User: The target is GlcG protein from Pseudomonadota: MKTKPVLGLTDVNLILDAAQKEADANGWPVTIAVADDGGHVLGLRRLDATAPFTAHVAMEKARSAAIGRKETQIFEDMINNGRNAFLSAPLQGLLAGGVPVILDDQVAGSVGVSGVKPEQDVRIAKAGIEAITSPVNRL

The starting nanobody, numbered sequentially, is: DVQLQASGGGSVQAGGSLRLSCVASQNLSDDYAFGWYRQVPGSQRERVALIFEDITSYAGSVEGRFTISRDNAKNSIYLQMNNLKPEDSAVYYCRAYGVRDYWGQGTQVTVSS

Predicted complex (target, then binder):
Amino acid sequence: MKTKPVLGLTDVNLILDAAQKEADANGWPVTIAVADDGGHVLGLRRLDATAPFTAHVAMEKARSAAIGRKETQIFEDMINNGRNAFLSAPLQGLLAGGVPVILDDQVAGSVGVSGVKPEQDVRIAKAGIEAITSPVNRL
Amino acid sequence: DVQLQASGGGSVQAGGSLRLSCVASQNLSDDYAFGWYRQVPGSQRERVALIFEDITSYAGSVEGRFTISRDNAKNSIYLQMNNLKPEDSAVYYCRAYGVRDYWGQGTQVTVSS
């Protein structure tokens, strides 16, 4: 039997708090979604000034990062560089802003962010993930 | 855990060539994309080349002059830069991204007119 780390609610809230702190510090209104390794939402936080659409996109980015086992920037890059057949894959939100959560060299879940520029969405997601993966924050 | 080491930068006159190398400390899976990026002081880092599986892509400013390639046996990614121009002068960074995102240390390329 294989074993894997599983995100608990405490982990989800730490991710959401750190990601929101990064977004707030830069004035970036977004939705932040956290998913398990199967792409099912564990938590979501929509900041006040972002459009409701971003809640849906953030969840799809999180799902695609988790089940695809990749940063969603890869999917966007593939499509933009001519692999158009990939649009038929059963994934949505194939846009930068979804980032896997790695614990013990395994995908334990993901974070999806939508509402600002792609590189800013990714920066917010990574700031959230560092709250539970950085050695300093594991004390 | 995985380190990328970029090398091969240097000074060259316009019209010259350089070959950059990026060596990964461990074998990365075929699911990783590899890129070369460059940054001029005061500007944002820009991607100049991408390789993923059999897909390659180039920034318009370098297309036809630069070639990205991958040697899995050596855990290495290369950027062959031909017909170099002064505007190609920058610090060049390699990147490997997939389930994780790794960046190499930069290597300086200086092209004099």

Advisor: All structures and outcomes here are computed, so experiments might show different effects on binding.

User: What happens if the binder's Tyr97 goes to Phe and Asp101 to Ser?

Advisor: Tyr97, in CDR3, rests against the target's Gln73 and Ile74 and hydrogen-bonds to Asp77. Nearby, Asp101 forms a salt bridge with the target's Lys126, though it also lies against the like-charged Glu71. The mutant shows a large predicted loss and cannot be placed reliably. Removing both a hydroxyl and a charge probably costs two polar anchors.

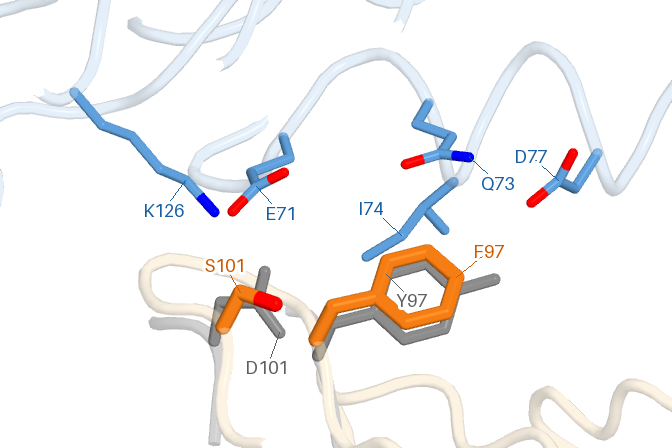
Tyr97 to Phe and Asp101 to Ser near the target's Glu71, Asp77 and Lys126, with old side chains gray, new ones orange and target residues blue. Dashes in these pictures mark polar contacts in a single prediction; only those that persist from model to model count as bonds in the text.

User: What about Ile55 to Tyr with Tyr97 to Gly?

Advisor: Ile55, in CDR2, leans on the target's Arg83, while Tyr97 covers Gln73 and Ile74. Computed binding falls sharply, and the pose is uncertain. Glycine gives up the whole ring and loosens the loop, a plausible cause, although Tyr55 may contribute.

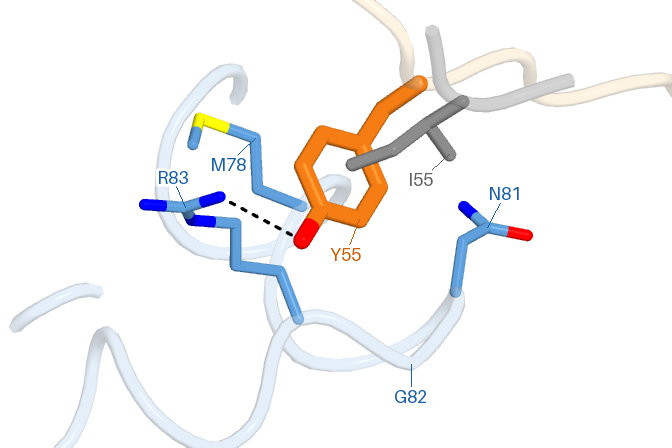
Ile55 to Tyr beside the target's Met78, Asn81 and Arg83.

User: And Arg95 to Tyr with Gly98 to Ala?

Advisor: In CDR3, Arg95 hydrogen-bonds to the target's Gln73, close to the like-charged Lys126, and Gly98 makes a backbone-to-backbone hydrogen bond with the target's Glu71. This mutant ranks far lower, with no dependable pose. Tyrosine may fail to reproduce arginine's bond, or alanine may alter the turn.

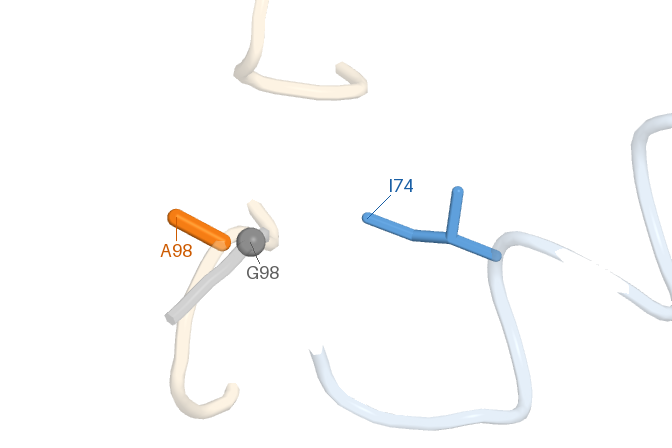
Gly98 to Ala, overlaid on the earlier pose, near the target's Ile74.

User: How does Phe52 to Leu with Asp101 to Gln fare?

Advisor: Phe52, in CDR2, lies on the target's hydrophobic Ile74 and Met78, and Asp101 pairs with Lys126. The predicted loss is large and the placement unclear. Glutamine cannot form a salt bridge, so losing that charge is again a suspect, though leucine also changes the packing.

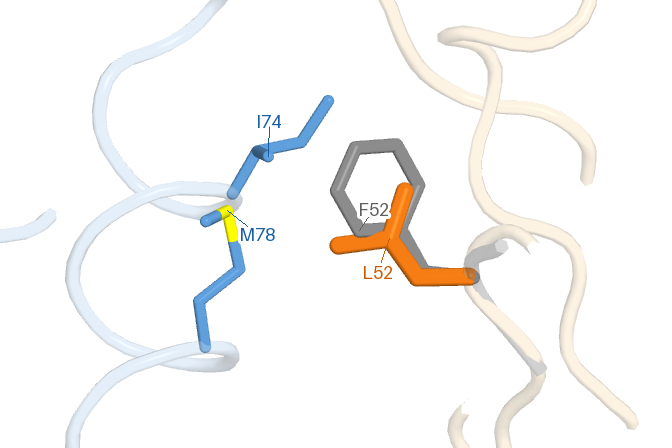
Phe52 to Leu, overlaid on the earlier pose, by the target's Ile74 and Met78.

User: Suppose Asp30 goes to Glu, Ile55 to Tyr and Ser57 to Asn?

Advisor: Asp30, in CDR1, has no consistent contact. In CDR2, Ile55 touches the target's Arg83 and Ser57 hydrogen-bonds to Asn81. Computed binding goes down, without a trustworthy pose. The two larger CDR2 side chains might fit this edge poorly, but no contacts confirm that.

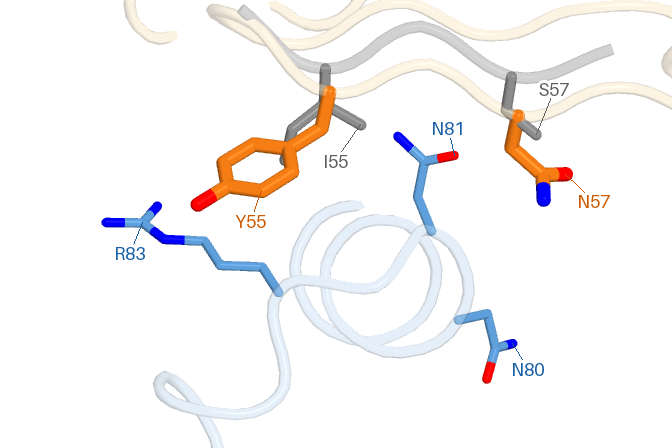
Ile55 to Tyr and Ser57 to Asn near the target's Asn80, Asn81 and Arg83.

User: What do Ile55 to Thr, Val99 to Pro and Arg100 to Asp do?

Advisor: Ile55 meets the target's Arg83. In CDR3, Val99 sits against the target's Arg69, Pro100 and Ile102, and Arg100 touches Ile102 and forms a salt bridge with Asp105. The mutant ranks much lower and finds no clear position. Reversing the charge probably turns attraction to Asp105 into repulsion, and proline may distort the loop.

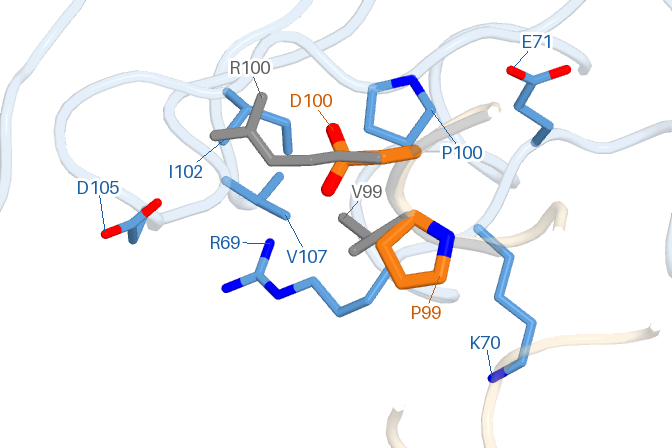
Val99 to Pro and Arg100 to Asp, overlaid on the earlier pose, by the target's Pro100, Ile102 and Asp105.

User: How about Ala33 to Phe with Arg95 to Thr?

Advisor: Ala33, in CDR1, touches the target's Ile74, and Arg95 bonds to Gln73. Computed binding drops steeply, leaving the pose unresolved. A ring may not fit where a methyl group did, and threonine is probably too short to reach Gln73.

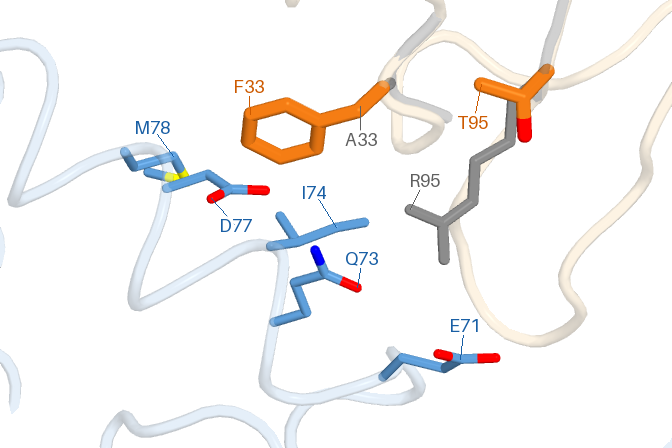
Ala33 to Phe and Arg95 to Thr, overlaid on the earlier pose, near the target's Gln73 and Ile74.

User: And Phe52 to Val with Gly98 to Asn?

Advisor: Phe52 covers the target's Ile74 and Met78, while Gly98 bonds to Glu71 through its backbone. This is a predicted gain, and the mutant replaces the start as the best design so far. The pose shifts: Val52 keeps both hydrophobic partners and adds the target's Lys70, while Asn98 hydrogen-bonds to the backbone of Arg69 and Glu71 and lies against Lys70 and Ile74.

Elsewhere, the binder's Asp31 gains a salt bridge to Arg69 and its framework Arg47 packs against Asp77 and Asn81, but its Glu53 and Asp54 lose their salt bridges to Arg83. The smaller valine may let the binder reseat while asparagine adds bonds, though their shares cannot be separated.

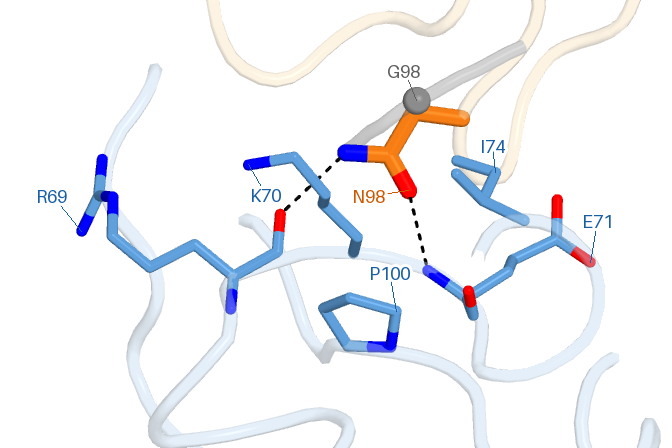
Gly98 to Asn among the target's Arg69, Lys70, Glu71 and Ile74.

User: From that design, what about Tyr58 to Thr with Val99 to Leu?

Advisor: Tyr58, in CDR2, shares a backbone hydrogen bond with the target's Asn81. The binder's Val99 bonds through its backbone to Glu71 and Lys126 and touches the target's own Val99 and Pro100. The mutant ranks far lower, with no reliable placement. The contacts do not explain this, since both replacements could in principle keep the backbone bonds.

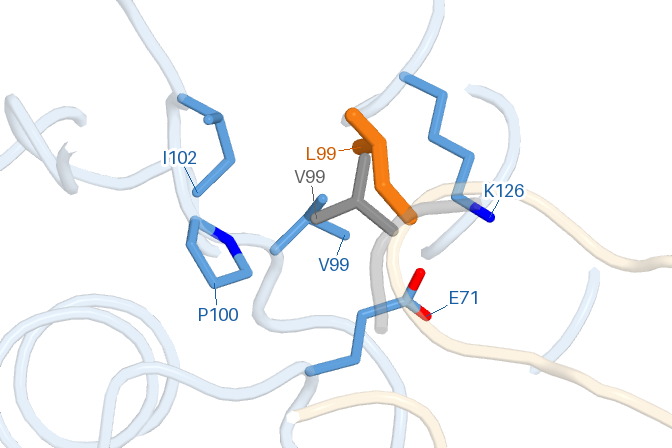
Val99 to Leu near the target's Glu71, Pro100, Ile102 and Lys126.

User: What if Asp31 goes to Trp and Tyr97 to Arg?

Advisor: Asp31, in CDR1, forms salt bridges with the target's Arg69 and Lys70, and Tyr97 contacts Ile74 and Asp77. A large predicted loss follows, and the pose is doubtful. Tryptophan cannot complement those positive charges, and arginine, though it could pair with Asp77, may cover Ile74 less well than a ring.

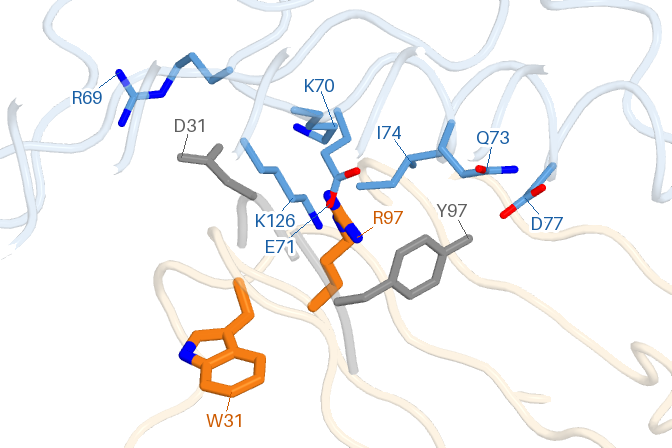
Asp31 to Trp and Tyr97 to Arg, overlaid on the earlier pose, near the target's Arg69, Lys70, Ile74 and Asp77.

User: How does Thr56 to Val with Tyr58 to Trp compare?

Advisor: Both CDR2 residues hydrogen-bond through their backbones, Thr56 to the target's Arg83 and Tyr58 to Asn81. Computed binding goes down. Val56 keeps its bond, but Trp58 only grazes Asn81, so the bulkier ring may nudge the backbone out of bonding position.

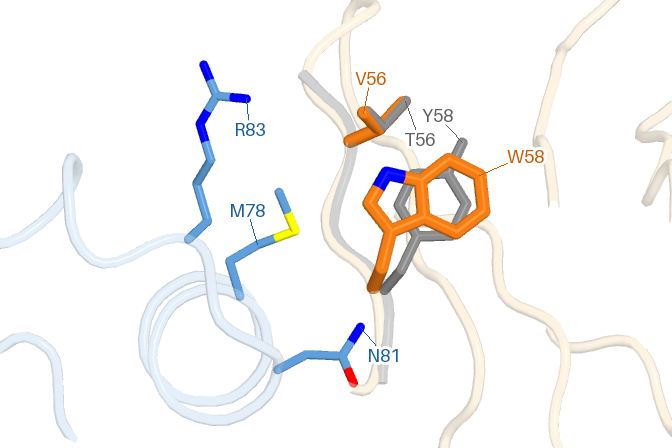
Thr56 to Val and Tyr58 to Trp beside the target's Met78, Asn81 and Arg83.

User: And Ile55 to Lys with Ser57 to Pro?

Advisor: Ile55 now lies against the target's Met78, Arg83 and Phe86. Ser57 touches Met78 and bonds to Asn81 through both backbone and side chain. The mutant ranks higher and becomes the best design so far. In a shifted pose, Lys55 merely brushes Asn81, and Pro57 rests on it without hydrogen bonds.

The binder's Val52 gains contact with Asp77 and Asn81, and its Glu53 with Met78, while its Asp31 loses the bridge to Arg69 and its Arg47 packs less. The edited residues themselves touch less than before, so any benefit is probably indirect, perhaps from proline stiffening CDR2.

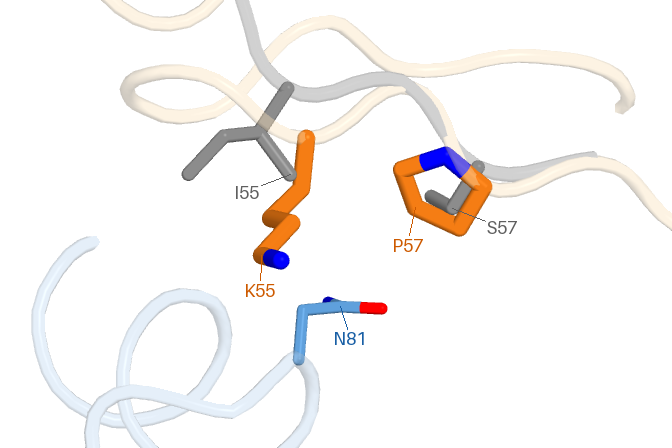
Ile55 to Lys and Ser57 to Pro near the target's Asn81, with the old binder overlaid on the new pose.

User: Building on that, what do Lys55 to Arg, Pro57 to Leu and Tyr97 to Leu do?

Advisor: Lys55 skims the target's Asn81, Pro57 rests on it, and Tyr97 contacts Gln73, Ile74 and Asp77. Computed binding falls a long way, with no settled pose. Leu97 cannot bond to Asp77, a likely cost, and giving up proline may loosen CDR2.

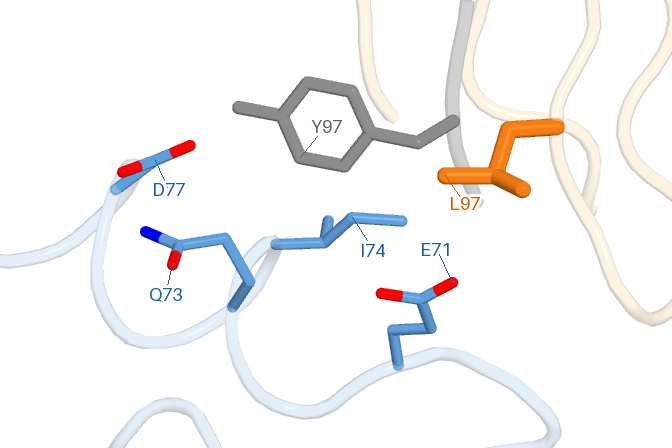
Tyr97 to Leu by the target's Gln73, Ile74 and Asp77.

User: What about Leu50 to Ile, Asn98 to Ser and Val99 to Met?

Advisor: Leu50, in CDR2, touches the target's Asp77. Asn98 bonds to Lys70 and the Glu71 backbone and lies against Ile74, while Val99 meets the target's Arg69 and Pro100. The result is a predicted gain, making this the best design so far. Ile50 stays on Asp77, Ser98 retains only the backbone bond, and Met99 contacts Arg69, Ile102 and Val107.

The binder's Arg95 loses a salt bridge to Glu71, and its Asp101 packs less on Lys126. Methionine's long, flexible chain may reach the hydrophobic strand residues in a way branched leucine or rigid proline cannot, although no mutant tests it alone.

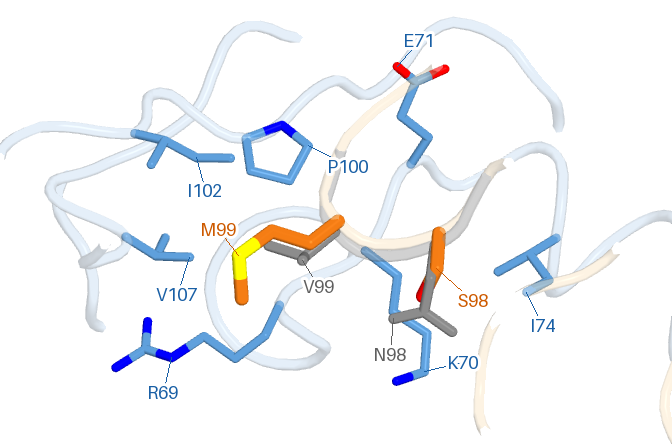
Asn98 to Ser and Val99 to Met near the target's Arg69, Glu71, Ile102 and Val107.

User: With those kept, what if Asp31 goes to Ser, Lys55 to Asp and Arg95 to Asp?

Advisor: Asp31 pairs with the target's Lys70, Lys55 hardly reaches Asn81, and Arg95 bonds to Gln73. This mutant ranks much lower, and its placement is uncertain. Serine forfeits the salt bridge, and the new aspartates may be unwelcome near the target's acidic Glu71 and Asp77.

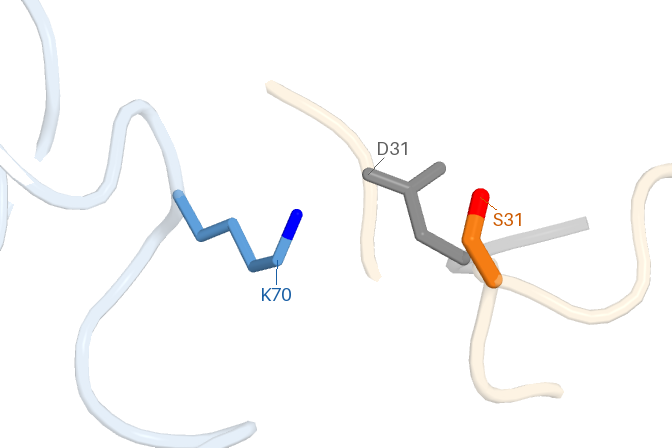
Asp31 to Ser, overlaid on the earlier pose, beside the target's Lys70.

User: And Glu53 to Met, Ser98 to Tyr and Asp101 to His?

Advisor: Glu53, in CDR2, touches the target's Met78 and forms a salt bridge with Arg83. Ser98 bonds to the Glu71 backbone, and Asp101 pairs with Lys126. The predicted loss is large, with no convincing pose. Two salt bridges are probably lost at once, and tyrosine may crowd the turn.

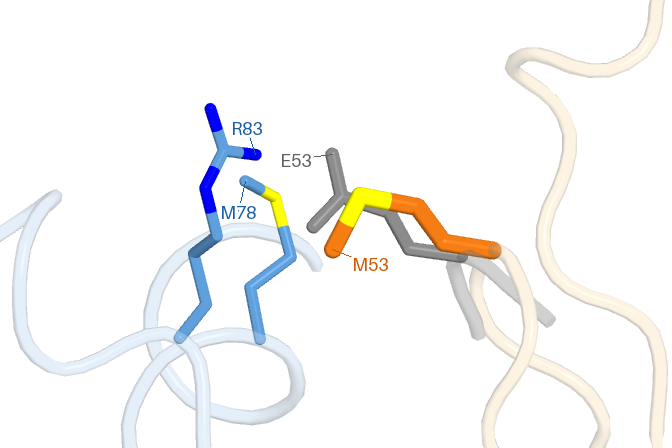
Glu53 to Met, overlaid on the earlier pose, by the target's Met78 and Arg83.

User: Which design is best overall, and what does this target want?

Advisor: The best carries Leu50 to Ile, Phe52 to Val, Ile55 to Lys, Ser57 to Pro, Gly98 to Ser and Val99 to Met. It ranks far higher than the start, with moderate confidence in its predicted interface.

Its sequence is: DVQLQASGGGSVQAGGSLRLSCVASQNLSDDYAFGWYRQVPGSQRERVAIIVEDKTPYAGSVEGRFTISRDNAKNSIYLQMNNLKPEDSAVYYCRAYSMRDYWGQGTQVTVSS

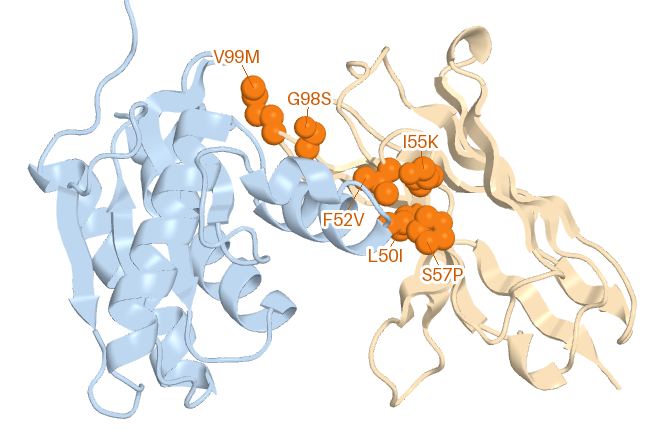
The whole complex, with the target pale blue, the binder pale orange and side chains that differ from the start as orange spheres.

Every mutant combines edits, so preferences at single positions are inferences. Along the target's helix from Gln73 to Asn81, the predictions favor compact nonpolar binder residues: Ala33 on Ile74, Ile50 on Asp77, Val52 on Met78 and Pro57 on Asn81. They also favor Tyr97, whose ring covers Ile74 while its hydroxyl bonds to Asp77, and Arg95, which reaches Gln73. Binder position 98 suits a small polar residue with its backbone bonded to Glu71, and position 99 a flexible hydrophobic chain reaching the target's Ile102 and Val107.

Around this core, the predictions favor matched charges: the binder's Asp31, Arg47, Glu53, Arg100 and Asp101 face the target's Lys70, Asp77, Arg83, Asp105 and Lys126, respectively. Mutants that remove or reverse one of these charges, replace Tyr97 or Arg95, or put a large ring at binder position 33, 55 or 98 all rank lower, so those are the edits to avoid.